Target, a thermonuclease family protein from Paracoccus: MSGGWVKTVVMMTGLALAVTGCRAPVGVDPAEIQVVDGDTIRWQGQRIRLQGLDTPELFSPQCPAELAAARAARDALRGRLAAAQRAELRIAPELDRYGRGLARLALDGEDVARAMIRVGHARPYDGGARPGWCG

Starting nanobody: DVQLQESGGGLVQAGGSLRLSCAASGSVSSLSLMGWWRQAPGKEREFVARITSRGSIELADSVKGRFTISIDSAENTLALQMNRLKPEDTAVYYCFARRSGKYWGQGTQVTVSS

Computed backbone of the complex, before any changes:
Amino acid sequence: MSGGWVKTVVMMTGLALAVTGCRAPVGVDPAEIQVVDGDTIRWQGQRIRLQGLDTPELFSPQCPAELAAARAARDALRGRLAAAQRAELRIAPELDRYGRGLARLALDGEDVARAMIRVGHARPYDGGARPGWCG
Amino acid sequence: DVQLQESGGGLVQAGGSLRLSCAASGSVSSLSLMGWWRQAPGKEREFVARITSRGSIELADSVKGRFTISIDSAENTLALQMNRLKPEDTAVYYCFARRSGKYWGQGTQVTVSS
Repeated sequence: MSGGWVKTVVMMTGLALAVTGCRAPVGVDPAEIQVVDGDTIRWQGQRIRLQGLDTPELFSPQCPAELAAARAARDALRGRLAAAQRAELRIAPELDRYGRGLARLALDGEDVARAMIRVGHARPYDGGARPGWCG
Repeated sequence: DVQLQESGGGLVQAGGSLRLSCAASGSVSSLSLMGWWRQAPGKEREFVARITSRGSIELADSVKGRFTISIDSAENTLALQMNRLKPEDTAVYYCFARRSGKYWGQGTQVTVSS
């Protein structure tokens, strides 16, 4: 019972015990978020699809108008990140079918999907069919 | 407290160049980021360029290849070199700085005539 050997306690400063459930929001430095396009970021090497919005396609646009709108949406997200003091990611537990993380992003307390939709760079998106941008 | 003063705006013909400057004063030793935004009449303010205290630079796609951002840390002066200017670059250009708060300059007008 009281053996002459010391139990090695692994100091788990990480969160290994809570990895199976919904994740709490993560505070991140906005400067550590790289913008890929208007609804996709990279953080800590992981591509993350931002939930709640759809933006024009930057890498496979169907027309010149879509490409122009995609560049504008990417620049709008870059500007919001550059001006933000705080960022929070609420990361979903599963990846999408392309291996990307899924998350909501808030900047200084405002949801990015809402902000981008309000200014016309994005449309609401809930996982259904996506109308085109070449109309 | 940080104070930002822009200079260098003006009227220029398309294809021309301008260099904007922004002098930062006050509590500037801990600024984490400086940058430029612009606002054309009837449009929302849009991102142009930023540089972080670690030297990371990001430019908007609309100006990439034409604009260059730099900082003289000895003078605490941010610069925006604008080349091959187009009429769509016409806007008020605002200097921005971030520390524990957000700080904006008063803006300097850039007008590009065709």

The site was a helical patch of the target (R71, R74, D75, R78, G79, L81, A82, A83 and V119) plus loop residues A84, Q85 and D108. Numbering is sequential along each chain, with no antibody scheme. All structures and outcomes here are modelled predictions, plausible but never checked by experiment.

In the starting nanobody, framework residues W37 and F47 covered the target helix between R78 and A83, while binder D61 formed salt bridges with target R74 and R78. CDR3 reached toward the loop after that helix. Each design below was built on the baseline, meaning the best design so far.

## Design 1: S30G, L31F, E58L, S100K

Honestly, this four-edit mutant looked like an improvement in the prediction. In CDR2, E58L gave up a salt bridge to target R78 but kept packing against it. In CDR3, K100 gained a backbone hydrogen bond with target Q85, which serine had only grazed. CDR1 positions 30 and 31 had no steady contact before or after. The pose also shifted, so no single edit could be credited. All four entered the baseline.

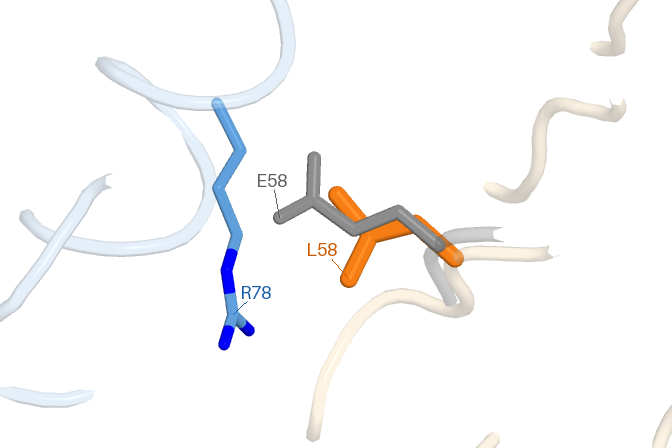
E58L beside target R78, with the old side chain gray, the new one orange and target residues blue. Only one of the repeated predictions is pictured each time, with dashes for its possible hydrogen bonds; the discussion ignores those that don't recur across predictions.

## Design 2: L33Q

The L33Q variant was predicted to bind far worse. L33 in CDR1 had packed on target A82, and with glutamine the model found no reliable pose. An alanine methyl offers an amide nothing to hydrogen-bond with, so this spot probably needed a nonpolar side chain. Leucine stayed.

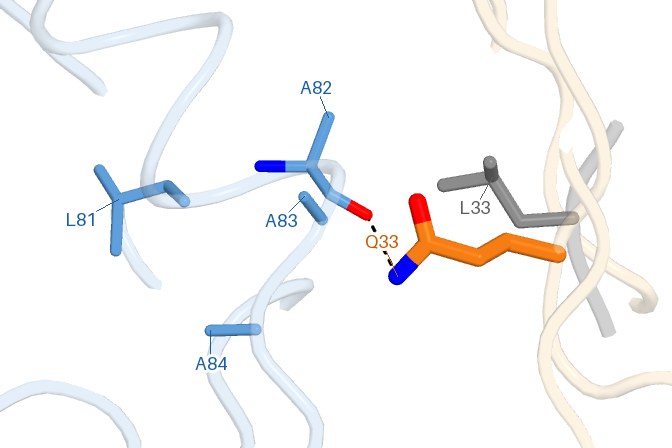
L33Q with target L81, A82, A83 and A84.

## Design 3: L59I, F96V, R99G, K102P

For the binder carrying these edits, computed association was strongly disfavored relative to the baseline, and no convincing complex emerged. Binder L59 and R99 had been marginal, but F96 had packed on target A83. Binder K102 had hydrogen-bonded to the A83 backbone, packed on target A84 and Q85, and formed a salt bridge with target D108. Valine shortened the reach at 96 and proline removed the charge at 102, so either was a plausible cause. Nothing was kept.

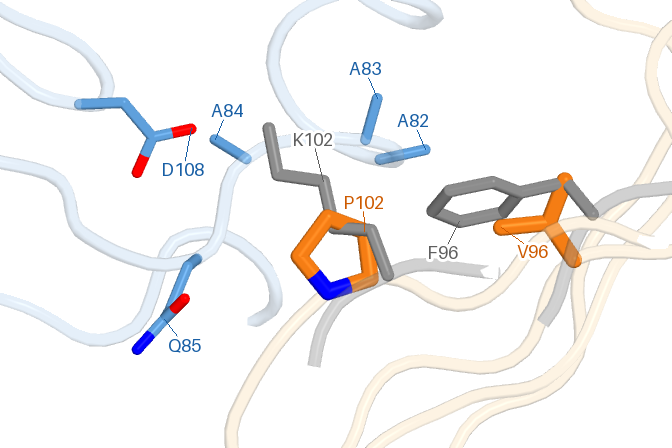
K102P and F96V with target A82, A83, A84, Q85 and D108.

## Design 4: L33F, R98Y, K100V, G101N

Predicted affinity following these edits dropped sharply, leaving no dependable pose. R98 in CDR3 had hydrogen-bonded to the backbone of target A82 and A84, a role tyrosine would struggle to copy. Phenylalanine also added bulk where binder L33 met A82, while the other two edits changed residues touching target Q85. The damage could not be apportioned, and the baseline stood.

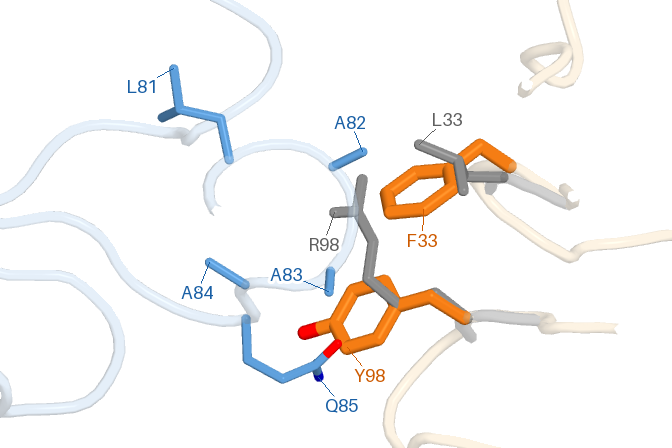
R98Y and L33F, overlaid on the baseline pose, with target L81 through Q85.

## Design 5: L58I, L59V, R99I, G101S

With these four edits, the binder's modelled affinity fell. Binder positions 58 and 59 met target R78 much as before, and S101 still skimmed target Q85, but I99 lost arginine's faint contact with Q85. Unedited binder R98 also lost its hydrogen bond to the target A82 backbone, suggesting that CDR3 had been disturbed. The set was dropped.

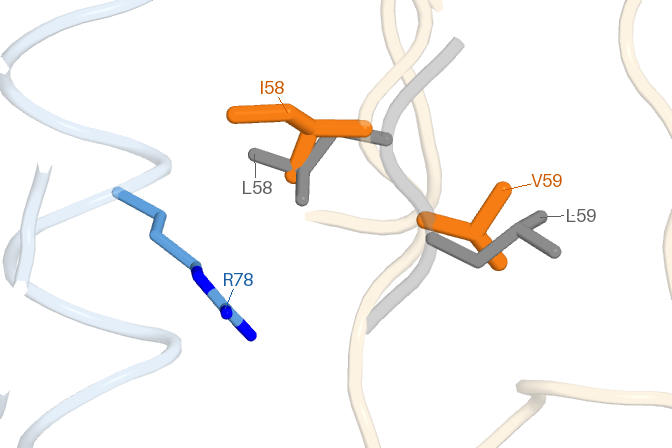
L58I and L59V beside target R78.

## Design 6: K102I

The model estimated that K102I greatly diminished binding, and it could no longer place the nanobody with confidence. This single edit isolated the lysine's importance. Isoleucine has no amine to offer the target A83 backbone or D108 carboxylate, and a hydrophobic surface apparently could not compensate. K102 stayed.

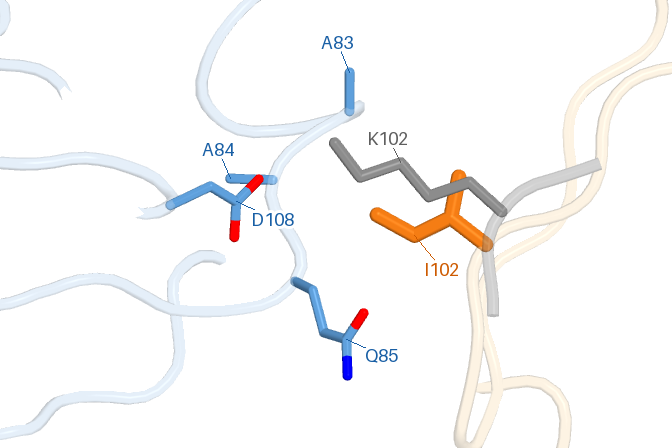
K102I with target A83, A84, Q85 and D108.

## Design 7: L58I

Honestly, the L58I mutant looked like a wash in the model. Packing on target R78 faded to a light touch at no evident cost, suggesting that a snug fit mattered little here. It also made L58I an unlikely sole cause of the drop in design 5. The baseline kept leucine.

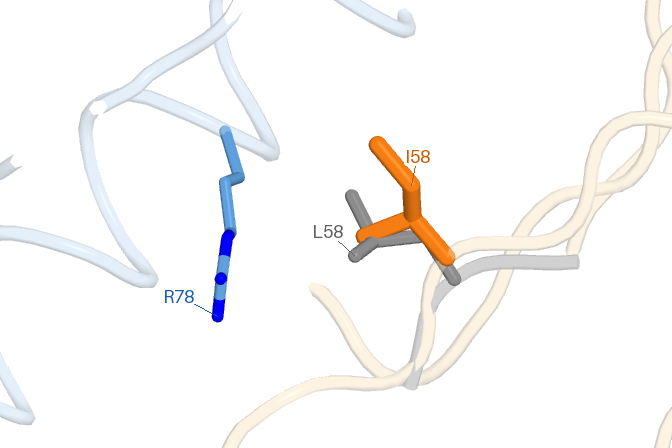
L58I beside target R78.

## Design 8: R50T, L58F, G101A, K102S

This variant was expected to bind far worse, and it had no trustworthy pose. Binder R50 and G101 had only brushed target A82 and Q85, respectively, and L58 had rested on target R78. Serine at 102 was uncharged and probably too short to bridge target A83 and D108. Given design 6, that was the leading suspect, although the other edits were not cleared. None was retained.

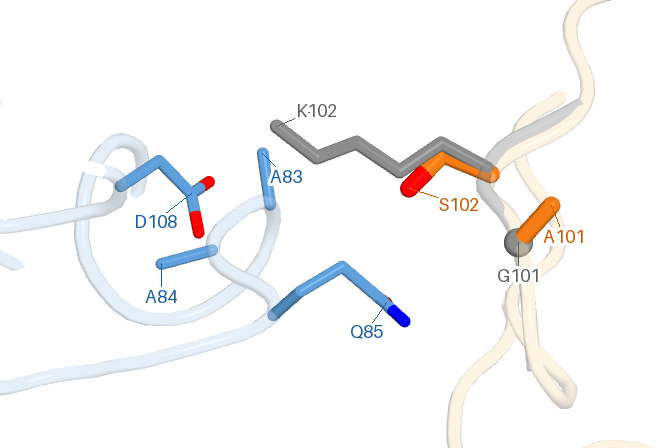
K102S and G101A, overlaid on the baseline pose, with target A83, A84, Q85 and D108.

## Design 9: R98K

For the binder carrying R98K, predicted association was favored over the baseline. Lysine kept both hydrogen bonds to the backbone of target A82 and A84, though the packing on target Q85 disappeared. Carbonyls at a helix's C-terminal end welcome a positive donor, and a compact amine may have fitted them better than a broad guanidinium. No new contact explained the gain. K98 joined the baseline.

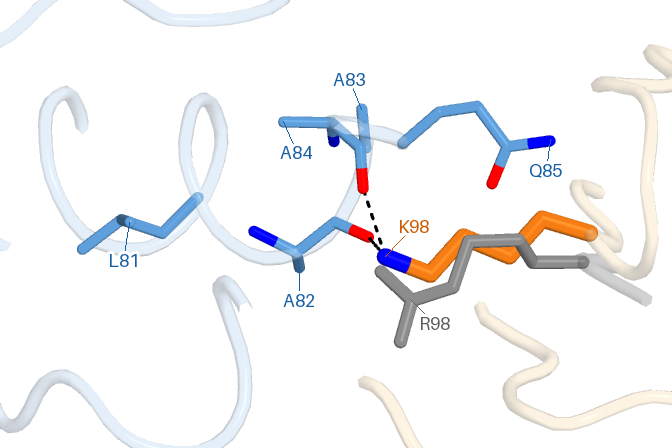
R98K with target L81 through Q85.

## Design 10: G30S, L33M, I57T, K100N

Computed affinity following these edits increased over the baseline. Binder M33 packed on target A82 as leucine had, consistent with a flexible, nonpolar chain suiting that spot. Binder positions 30 and 57 remained without steady contacts. N100 lost the backbone hydrogen bond with target Q85, although neighboring binder G101 made one in the updated complex. The contacts did not single out a cause, and all four edits were carried forward.

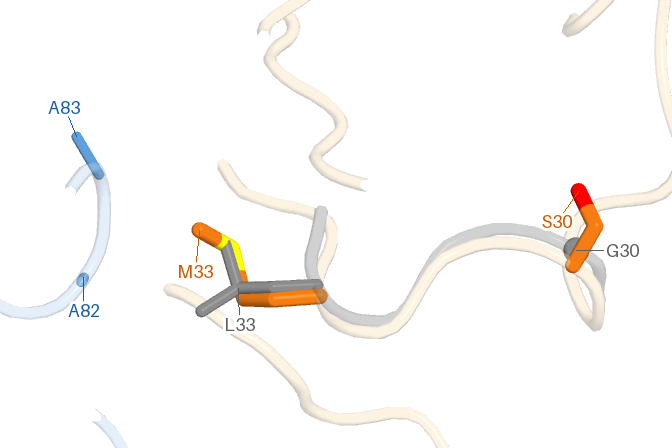
L33M and G30S with target A82 and A83.

## Design 11: L58E

With L58E, the binder's predicted affinity held about steady. Restoring glutamate brought back the salt bridge to target R78 and preserved the packing. The cost of pulling water off both charges may have offset their attraction. With leucine, isoleucine and glutamate performing similarly, this position looked permissive. L58 remained.

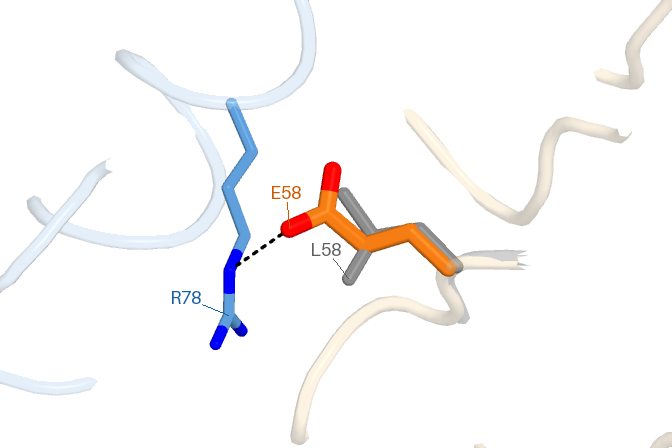
L58E beside target R78.

## Design 12: K102W

The model estimated that K102W cut binding severely, with no credible pose surviving. Tryptophan offered plenty of surface and a ring NH, but no charge to pair with target D108. As with isoleucine, losing the flexible, positively charged side chain was the likely problem. The baseline was unchanged.

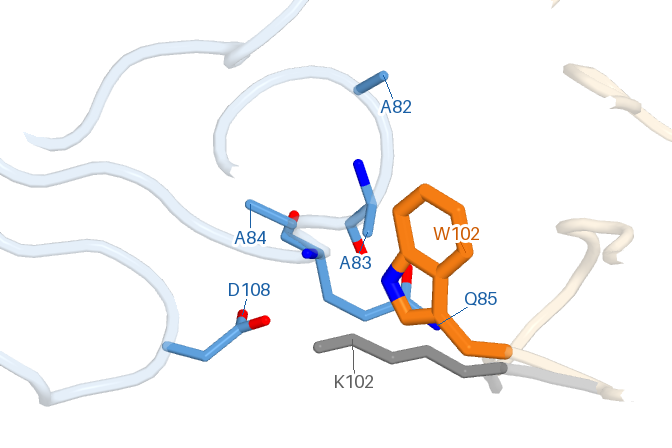
K102W, overlaid on the baseline pose, with target A82 through Q85 and D108.

## Design 13: R99I

Honestly, the R99I mutant looked like a step backward in the prediction. Both residues only grazed target Q85, so the contacts did not explain it. A beta-branched residue might have altered CDR3's shape next to binder K98, or the lost charge might have mattered. This edit may also have contributed to the drop in design 5. R99 stayed.

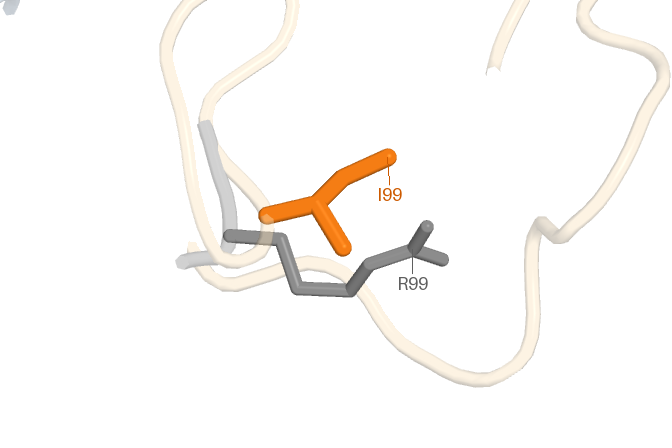
R99I, with no target residue close enough to be drawn.

## Design 14: R50L, N100G, G101D, K102Y

This variant was predicted to bind far worse and yielded no reliable complex. Binder R50 and N100 had been peripheral, while G101 had made a backbone hydrogen bond with target Q85. Tyrosine removed binder K102's salt bridge partner for target D108, and aspartate added negative charge one position away. Losing the lysine could have been enough, but the edits were not separated. All were discarded.

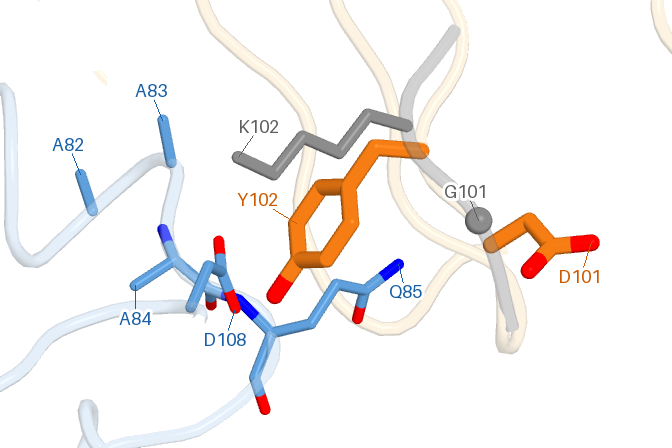
K102Y and G101D, overlaid on the baseline pose, with target A82 through Q85 and D108.

## Design 15: M33Y

For the binder carrying M33Y, modelled association was heavily disfavored, and the pose became uncertain. Methionine had packed on target A82, where a rigid ring with a hydroxyl was probably too bulky, too polar or both. That fitted the earlier results with glutamine and, less directly, phenylalanine. M33 stayed.

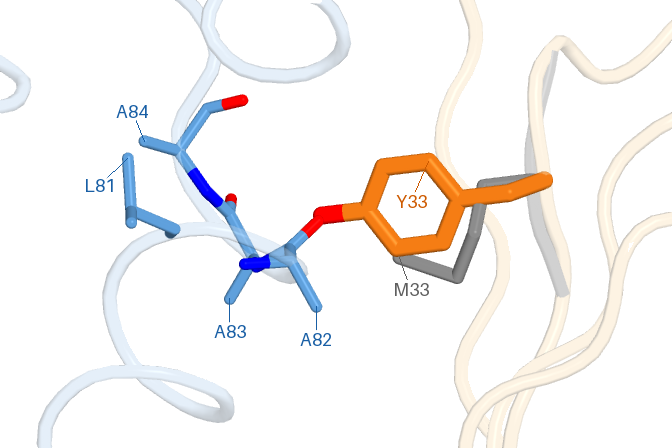
M33Y, overlaid on the baseline pose, with target L81 through A84.

## What the predictions favored

The best design overall was design 10, which had a confident interface and was predicted to bind far better than the start. Its net edits were L31F, L33M, I57T, E58L, R98K and S100N.

Final sequence: DVQLQESGGGLVQAGGSLRLSCAASGSVSSFSMMGWWRQAPGKEREFVARITSRGSTLLADSVKGRFTISIDSAENTLALQMNRLKPEDTAVYYCFAKRNGKYWGQGTQVTVSS

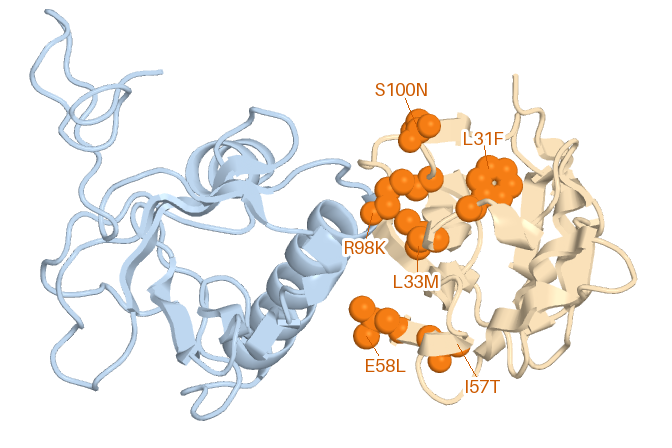
The final complex, with the target pale blue, the binder pale orange and side chains that differ from the start shown as orange spheres.

The predictions favored positive donors around the end of the target helix. Binder K98 served the backbone of target A82 and A84, and did better than arginine. Binder K102 linked the target A83 backbone to D108, and every design that replaced it lost its pose. Target A82 favored leucine or methionine at binder position 33, with polar and aromatic side chains best avoided.

Binder W37, F47 and F96 covered the target helix, D61 paired with target R74 and R78, and A60 and E44 packed on target D75 and V119, respectively. None was edited alone, so their importance was inferred from contacts. Binder position 58 tolerated aliphatic or acidic residues, whereas 99 favored arginine over isoleucine despite hardly meeting the target.